Substitutions in a minibinder for a Blastococcus XRE family transcriptional regulator

Target sequence: MGHFCGDRLRHARLAAGLTREDLAQRAGVRSADRIRDWERGAHAPQARYVPRLAAALGVDPVALYDVDPARPTLRVLRLARGLSLQQLAQLTGVPIMTCQRIEQGRGHRHDLTALNRVSRALGSPAGRQDA

Starting binder sequence: MTVKEIKQEMRFVRQLLAYDMRELRRLLKAGSTSPDNLDHIKLTIHLIKEQAQNYGYLSEDLQEAKREEAAAQ

Predicted starting complex, target first:
């Protein structure tokens, strides 16, 4: 869940009437080959390109990921803001490996301060406790 | 990004890769086939793949940034 959807990228590009070269140029991506690779699902785009791609396509960056748009994951929220894990670590003061574990649901059990910092930085309520 | 900034980012990616590779070895040594452990192995492999792809992109960016800085001399 929360994986990048290359088909959604392709459909949004075609709906915008853009070639891959047009999109690469507008988003500041170094080559149309990267756009092709992302559309085929071979790779996901680096975080810094996600909001640029979304802006060039006129779509919400969350729409490029397989999540409920009303409830995006912390990872998708970070990517939608164009933040690398290192940038998130710098913003939050949370070590980069802890940021990665928090996004994957494995590091927050005993570090609620770190979870709260990450959630606040990304504009999400601190993870809900399950009933 | 400058050559210096790209090199620094590549160091962070190597740190993440090293961490994820240690995690994978630990999980495999434990030998558990519980659903949670199998999911953790799959997640760890996914993270390694993702960071290797990112490292490849940074390597391309580094070579281009080096050419750009040399041309500006």
């Amino acid at each position: 869940m929360g994986h990048f959807c290359g088909d959604r990228l392709r459909h949004a590009r075609l709906a915008a009437g853009l070639t891959r070269e047009d999109l690469a140029q507008r988003a500041g991506v170094r080559s149309a080959d990267r756009i092709r690779d992302w559309e085929r699902g071979a790779h996901a785009p680096q975080a810094r390109y996600v909001p640029r791609l979304a802006a060039a396509l006129g779509v919400d960056p969350v729409a490029l990921y397989d999540v409920d748009p009303a409830r995006p994951t912390l990872r998708v929220l970070r990517l939608a803001r164009g933040l690398s894990l290192q940038q998130l670590a710098q913003l939050t003061g949370v070590p980069i490996m802890t940021c990665q574990r928090i996004e994957q649901g494995r590091g927050h059990r005993h570090d609620l301060t770190a979870l709260n910092r990450v959630s606040r930085a990304l504009g999400s309520p601190a993870g809900r406790q399950d009933a | 990004m400058t050559v210096k900034e790209i090199k620094q980012e590549m160091r962070f990616v190597r740190q993440l890769l090293a961490y994820d590779m240690r995690e994978l070895r630990r999980l495999l040594k434990a030998g558990s086939t519980s659903p949670d452990n199998l999911d953790h192995i799959k997640l760890t492999i996914h993270l390694i793949k993702e960071q290797a792809q990112n490292y490849g992109y940074l390597s391309e960016d580094l070579q281009e940034a080096k050419r750009e800085e040399a041309a500006a001399q």

The target was an XRE family transcriptional regulator from Blastococcus, possibly a single domain of it, and the 73-residue binder met it with two helices. Helix 1 laid F12, L16 and Y19 on a patch formed by target L85, Q86, I96 and M97. Helix 2 ran from target R106, past Q100 and R75, to a site where binder Y57 lay among target R34, W38, H43 and Q46. Beyond it, binder E60, D61, E64 and E68 faced a basic cluster of target R30, R34 and R48.

All structures and binding effects described here were computed, and none was measured. Each variant was made from and compared with the best design so far, called the parent.

1. E9N+Q15S+Y57K changed both helices. E9 had grazed target S84 and Q86, and Q15 target M97, whereas Y57 had packed against target R34, W38, H43 and Q46 and hydrogen-bonded to W38. Predicted affinity decreased sharply, and no reliable pose emerged. A lysine beside target R34 may have been repelled, although its effect could not be separated from the other two.

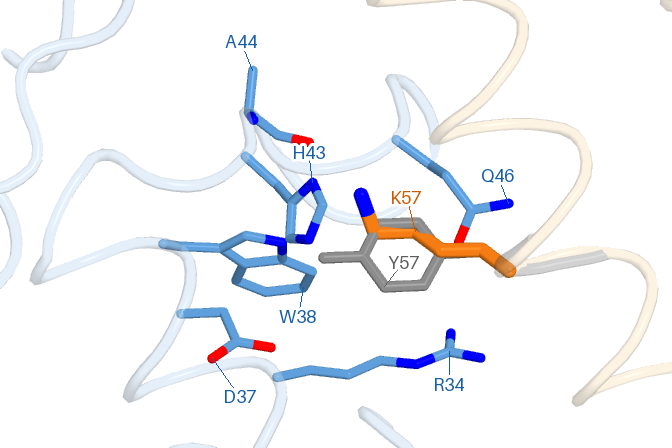
Y57K laid onto the parent's pose near target R34, W38, H43 and Q46, with the old side chain gray, the new one orange and target residues blue. Here and below, any dashes link polar atoms that lie close in one sampled model; a bond that most other predictions lack is treated as absent in the text.

2. Q51H replaced a helix 2 glutamine that had only brushed target L85 and Q100. The substitution was predicted to be beneficial, and the variant became the parent. H51 hydrogen-bonded to target Q100, probably because the rigid imidazole held a polar nitrogen within reach of that amide.

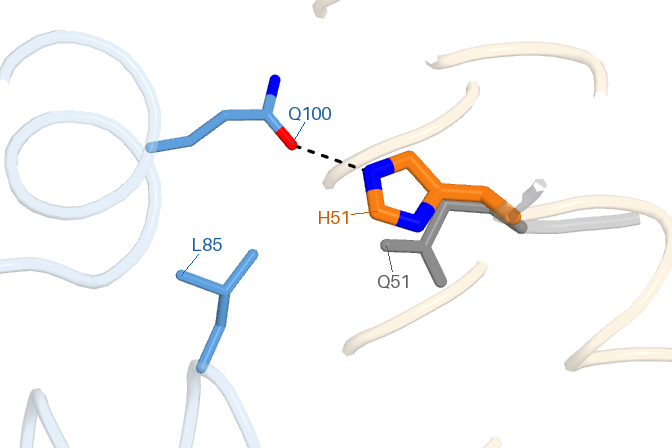
Q51H beside target L85 and Q100.

3. E50R+Y57F reversed the charge of a helix 2 glutamate paired with target R75 and removed the hydroxyl from Y57, which had hydrogen-bonded to target W38. The calculation strongly disfavored the pair, and the binder could not be placed with confidence. Repulsion between R50 and target R75 was a plausible cause, though neither substitution was tested alone.

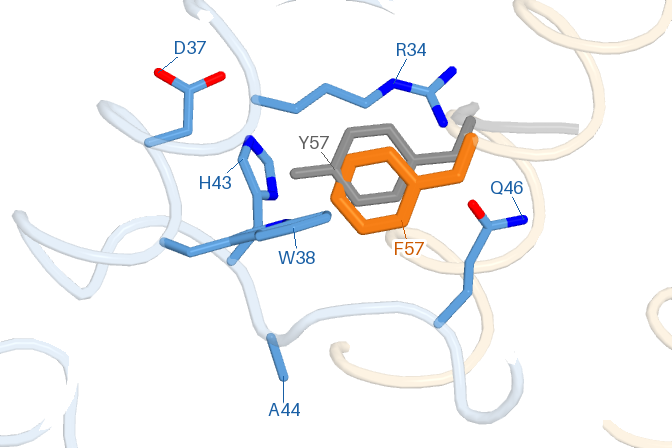
Y57F laid onto the parent's pose among target R34, W38, H43 and Q46.

4. L47S+Y57F+L58A combined the same phenylalanine with smaller replacements for two helix 2 leucines. L47 had rested on target Q100 and Q104, and L58 had skimmed target Q46. The set was predicted to be neutral and was not kept. S47 hydrogen-bonded to target Q100, F57 retained packing only on target H43 and Q46, and binder L43 lost contact with target Q104. Tolerance of F57 here pointed to E50R as the likelier fault in variant 3.

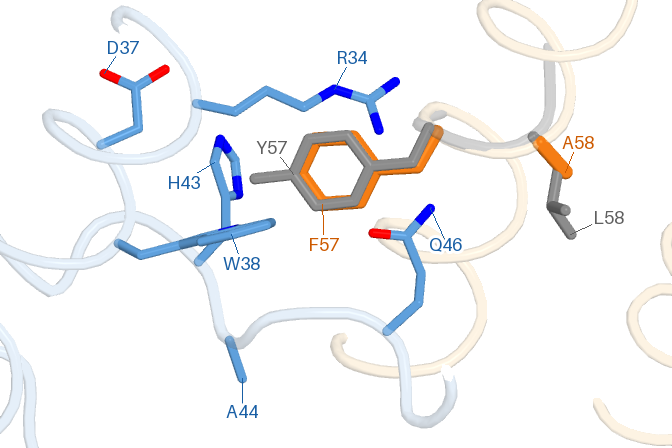
Y57F and L58A near target R34, W38, H43 and Q46.

5. E9D+L16Q+L43Y altered the peripheral E9 and two leucines. L16 had packed on target L85, I96, M97 and Q100, and L43 on target Q104. By the model, this variant was far less likely to bind, and it had no dependable pose. A polar amide on the largely nonpolar patch facing position 16 may have been costly, but the other substitutions could have contributed.

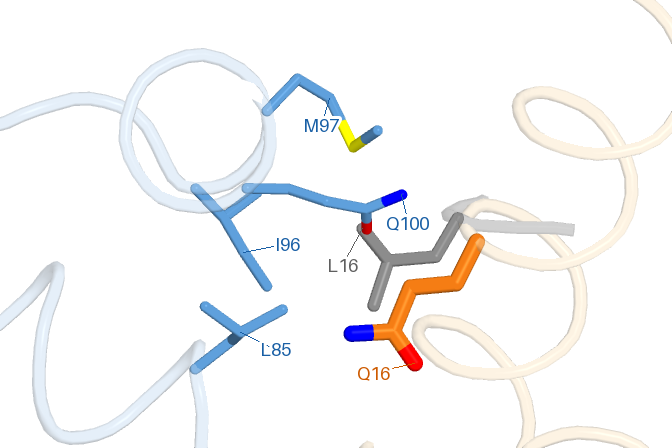
L16Q with target L85, I96, M97 and Q100.

6. L43E+Y57E put two acids on helix 2, replacing the leucine on target Q104 and the tyrosine beside target R34 and W38. Predicted affinity increased, and both were carried forward. E43 formed a salt bridge with target R106. E57 kept the backbone hydrogen bond to target R34 and hydrogen-bonded to target W38, H43 and Q46, including the Q46 backbone. Binder L58 and D61 also gained contacts with target Q46, and E9 with target S84. Both carboxylates appeared to suit these basic, donor-rich surroundings, though their shares were unresolved.

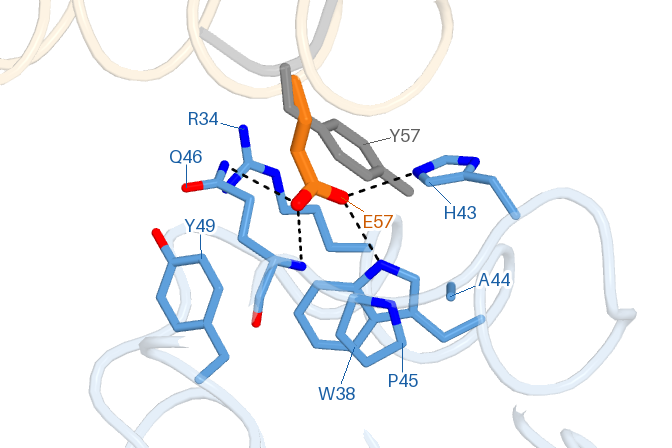
Y57E among target R34, W38, H43 and Q46.

7. F12A+Q53H+L58Y trimmed one helix 1 residue and added two rings to helix 2. F12 had lain against target Q86 and L58 against target Q46, while Q53 had touched target H43 and hydrogen-bonded to the backbone of target A42. The calculation favored the variant, which became the parent. A12 and Y58 kept the same partners, and H53 hydrogen-bonded to target H43. Binder E57 gained a salt bridge with target R34 but lost its backbone bond there and its contacts with target W38. The new polar pairings may have helped, but no single substitution could be credited.

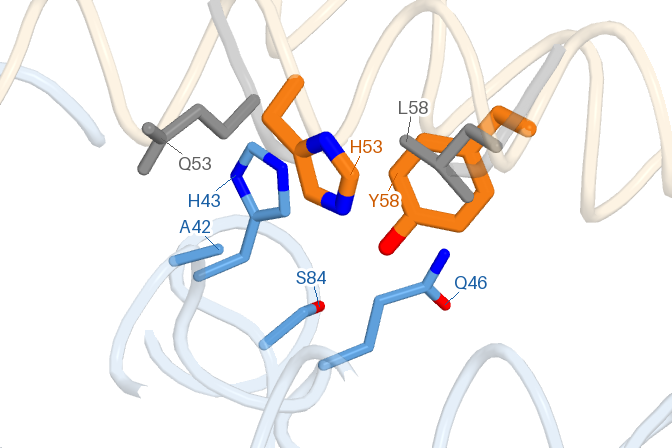
Q53H and L58Y with target A42, H43, Q46 and S84.

8. E64H replaced a glutamate late in helix 2 that had formed a salt bridge with target R30. Predicted affinity hardly changed, and the parent was retained. H64 lay against the same arginine, suggesting that packing could stand in for this outlying charge pair.

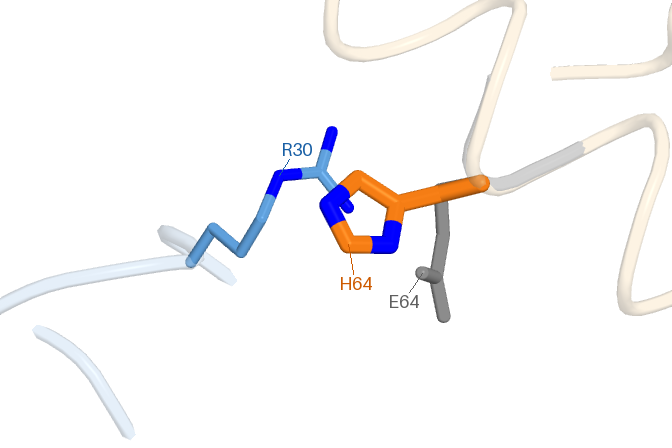
E64H beside target R30.

9. L16A+E57L shortened the leucine on target L85, I96 and Q100 and removed the carboxylate that engaged target R34 and Q46. The pair was predicted to weaken binding greatly. A16 packed only on target M97, and L57 touched target R34 and Q46 without polar bonds. Lost nonpolar coverage, lost polar pairing or both probably accounted for the decline.

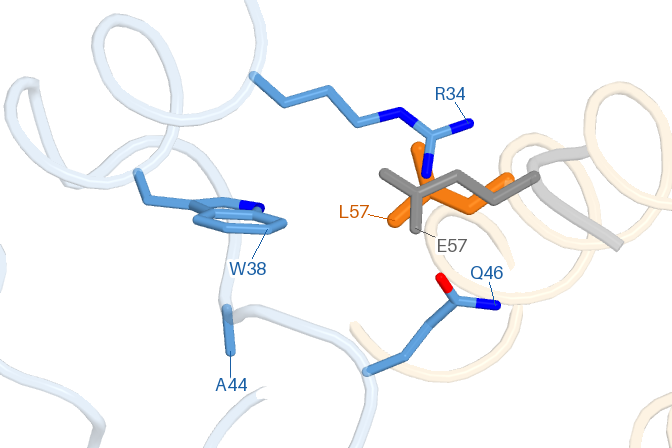
E57L among target R34, W38, A44 and Q46.

10. D36N removed the charge from an aspartate early in helix 2, paired with target R106. It was predicted to be neutral and was not adopted. N36 hydrogen-bonded to the same arginine, which perhaps sufficed because binder E43 still supplied a countercharge.

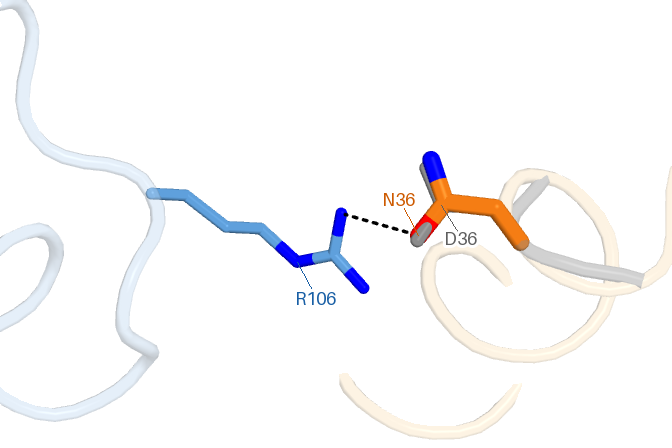
D36N beside target R106.

11. D20N made the same exchange in helix 1, where D20 had hydrogen-bonded to target Q100. The calculation showed no clear preference, so D20 stayed. N20 preserved the bond, which apparently needed no charge, and binder E43 gained one to target Q104.

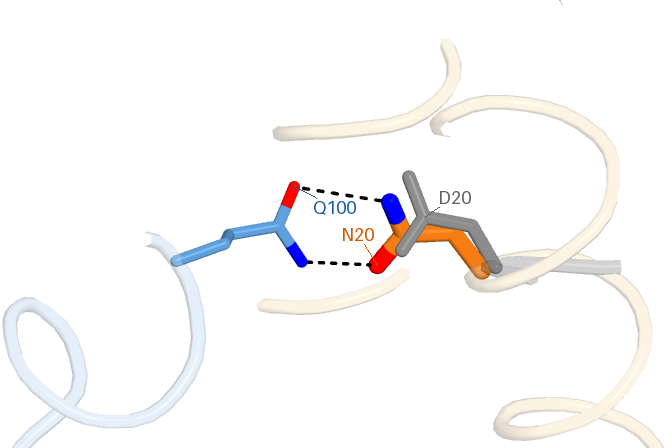
D20N beside target Q100.

12. Q8I replaced a helix 1 glutamine in marginal contact with target Q90. By the model, the variant was about as likely to bind as the parent, which was kept. I8 leaned on target Q86, a polar partner that presumably offered little hydrophobic burial.

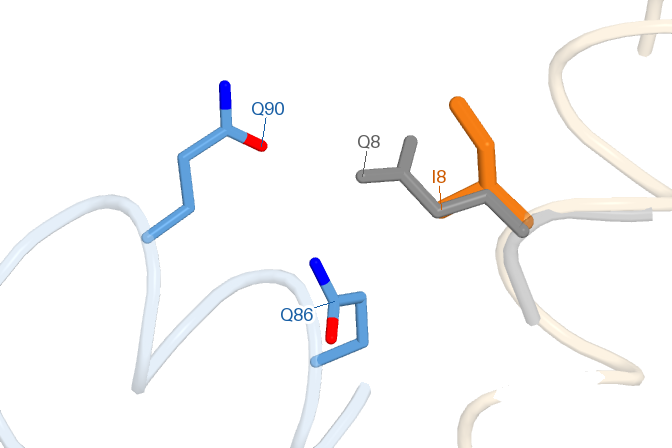
Q8I near target Q86 and Q90.

13. D39Q lengthened and neutralized a helix 2 residue that had scarcely reached target R106. Predicted affinity stayed level, and the substitution was dropped. Q39 made equally little contact, consistent with a position on the fringe of the interface.

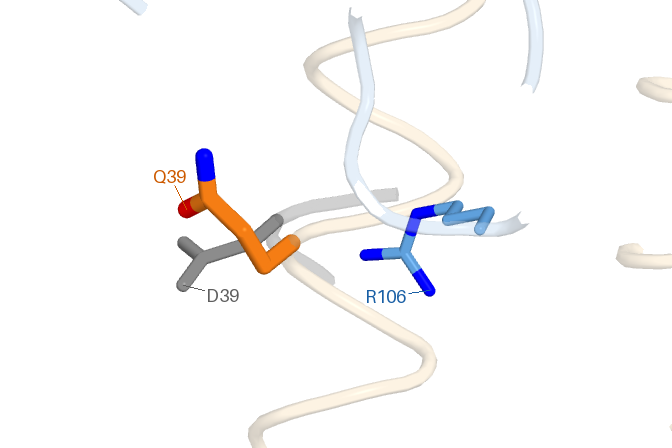
D39Q near target R106.

14. E60Y put an aromatic ring where helix 2 had formed a salt bridge with target R34. The predicted effect was neutral, leaving the parent in place. Y60 settled against target R30, while binder E57 lost its packing on target R34 and its hydrogen bond to target Q46. Gains and losses may have cancelled.

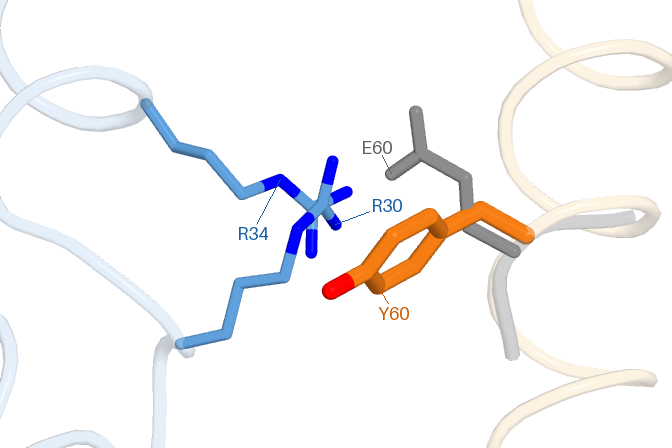
E60Y with target R30 and R34.

15. E57Q converted the carboxylate engaging target R34 and Q46 into an amide. The calculation neither favored nor disfavored it, and E57 was retained. Q57 still lay against target R34 but made neither the salt bridge nor the hydrogen bond. Those bonds thus seemed dispensable, shifting suspicion in variant 9 toward L16A or the nonpolar character of L57.

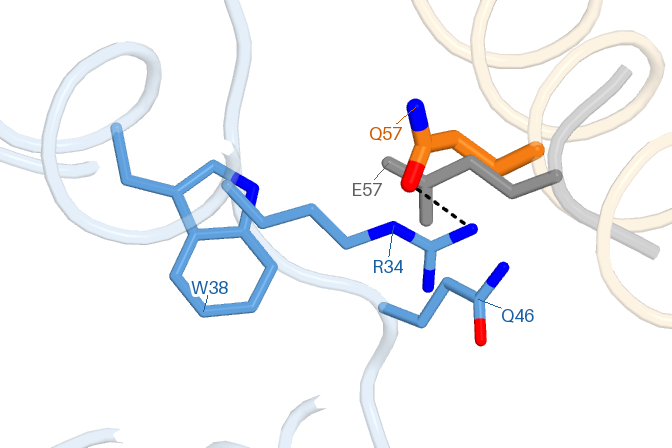
E57Q among target R34, W38 and Q46.

16. E50H replaced the helix 2 glutamate paired with target R75. Predicted binding was essentially unchanged, and the parent stood. H50 only grazed target A44, and binder E57 exchanged its salt bridge with target R34 for a backbone hydrogen bond. The pairing with target R75 therefore appeared to contribute little.

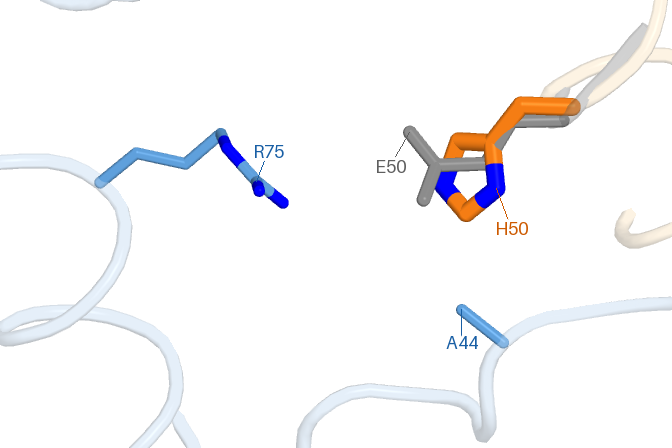
E50H near target A44 and R75.

17. H53Q restored the starting residue where H53 had packed on and hydrogen-bonded to target H43. The reversion was predicted to be neutral and was not kept. Q53 still touched target H43 and recovered its bond to the target A42 backbone, while binder E43 and L47 gained contact with target M1. Either polar residue seemed adequate, so Q53H alone was unlikely to explain variant 7.

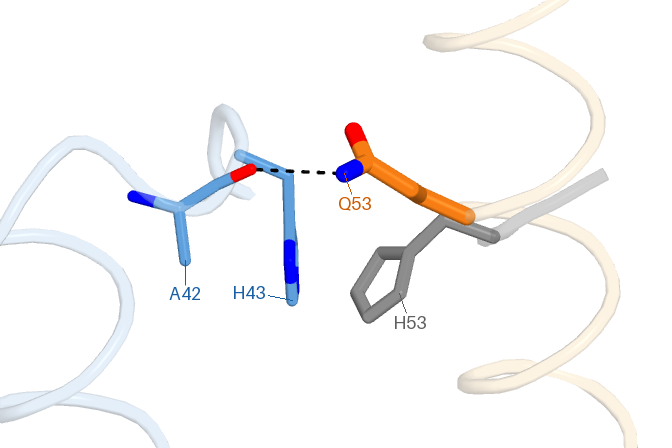
H53Q beside target A42 and H43.

18. E50W placed a bulky indole at the position paired with target R75. Predicted affinity remained about the same, and E50 stayed. W50 packed against target A44 and Q46, and binder N54 gained a hydrogen bond to target Q46, but E57 lost its polar bonds to target R34 and Q46. The new contacts may have offset those lost.

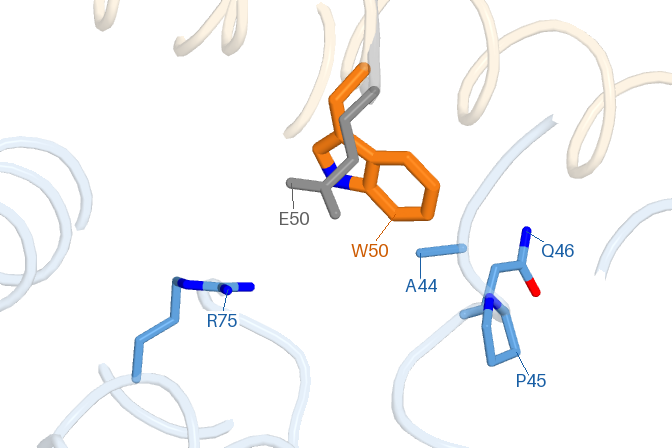
E50W with target A44, P45, Q46 and R75.

19. E23M+D36N+E64H removed three acids. E23 in helix 1 had no persistent target contact, while D36 and E64 had paired with target R106 and R30, respectively. The combination was predicted to be neutral and was set aside. M23 found no steady partner, N36 hydrogen-bonded to target R106, and H64 rested on target R30. Binder H40 lost a hydrogen bond to target R106 as E43 gained one to target Q104. The two outlying salt bridges appeared replaceable even together.

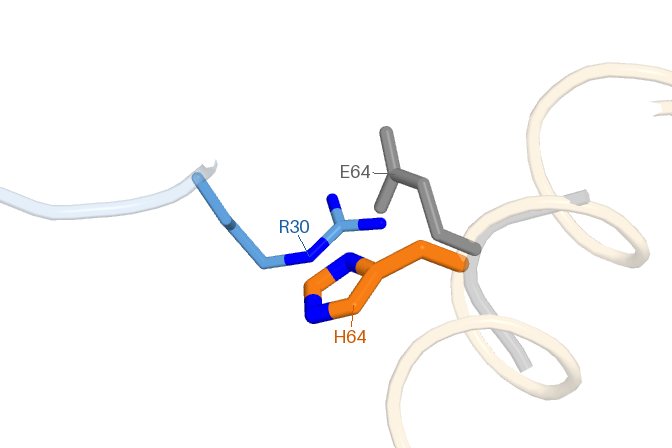
E64H next to target R30.

The best design was variant 7, which carried F12A+L43E+Q51H+Q53H+Y57E+L58Y. It had a confidently modelled interface and was, by the model, far more likely to bind than the starting binder.

Final binder sequence: MTVKEIKQEMRAVRQLLAYDMRELRRLLKAGSTSPDNLDHIKETIHLIKEHAHNYGEYSEDLQEAKREEAAAQ

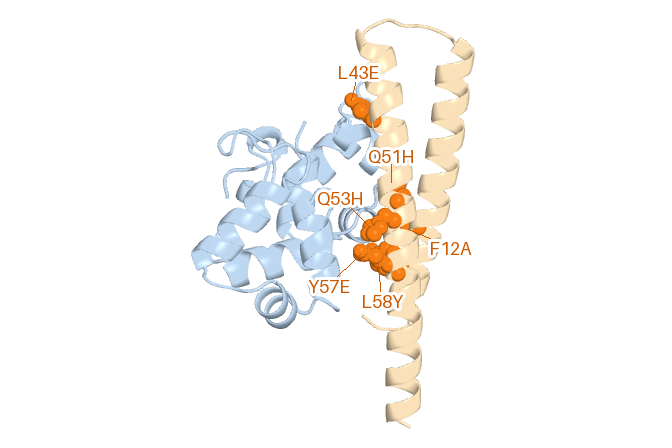
The final complex, with the target pale blue, the binder pale orange and side chains that differ from the start as orange spheres.

The predictions favored a nonpolar anchor on helix 1 and a polar, largely acidic face on helix 2. The apparent anchor was binder L16, on target L85 and I96, with Y19 alongside on target M97 and R101; alanine sufficed at position 12. Histidine at 51, hydrogen-bonded to target Q100, gave the only predicted gain traceable to one substitution. Glutamates at 43 and 57, facing target R106 and the R34 and Q46 site, were favored together, although glutamine later served at 57. Position 53 accepted histidine or glutamine against target H43, and tyrosine at 58 fitted against target Q46.

The acids at binder positions 20, 36, 39, 50, 60 and 64 could each be replaced by an uncharged residue with little predicted effect. The changes to avoid, inferred only from variants with several substitutions, were a positive charge at 50 or 57, opposite the target's arginines, a small or polar residue at 16, and possibly an aliphatic one at 57.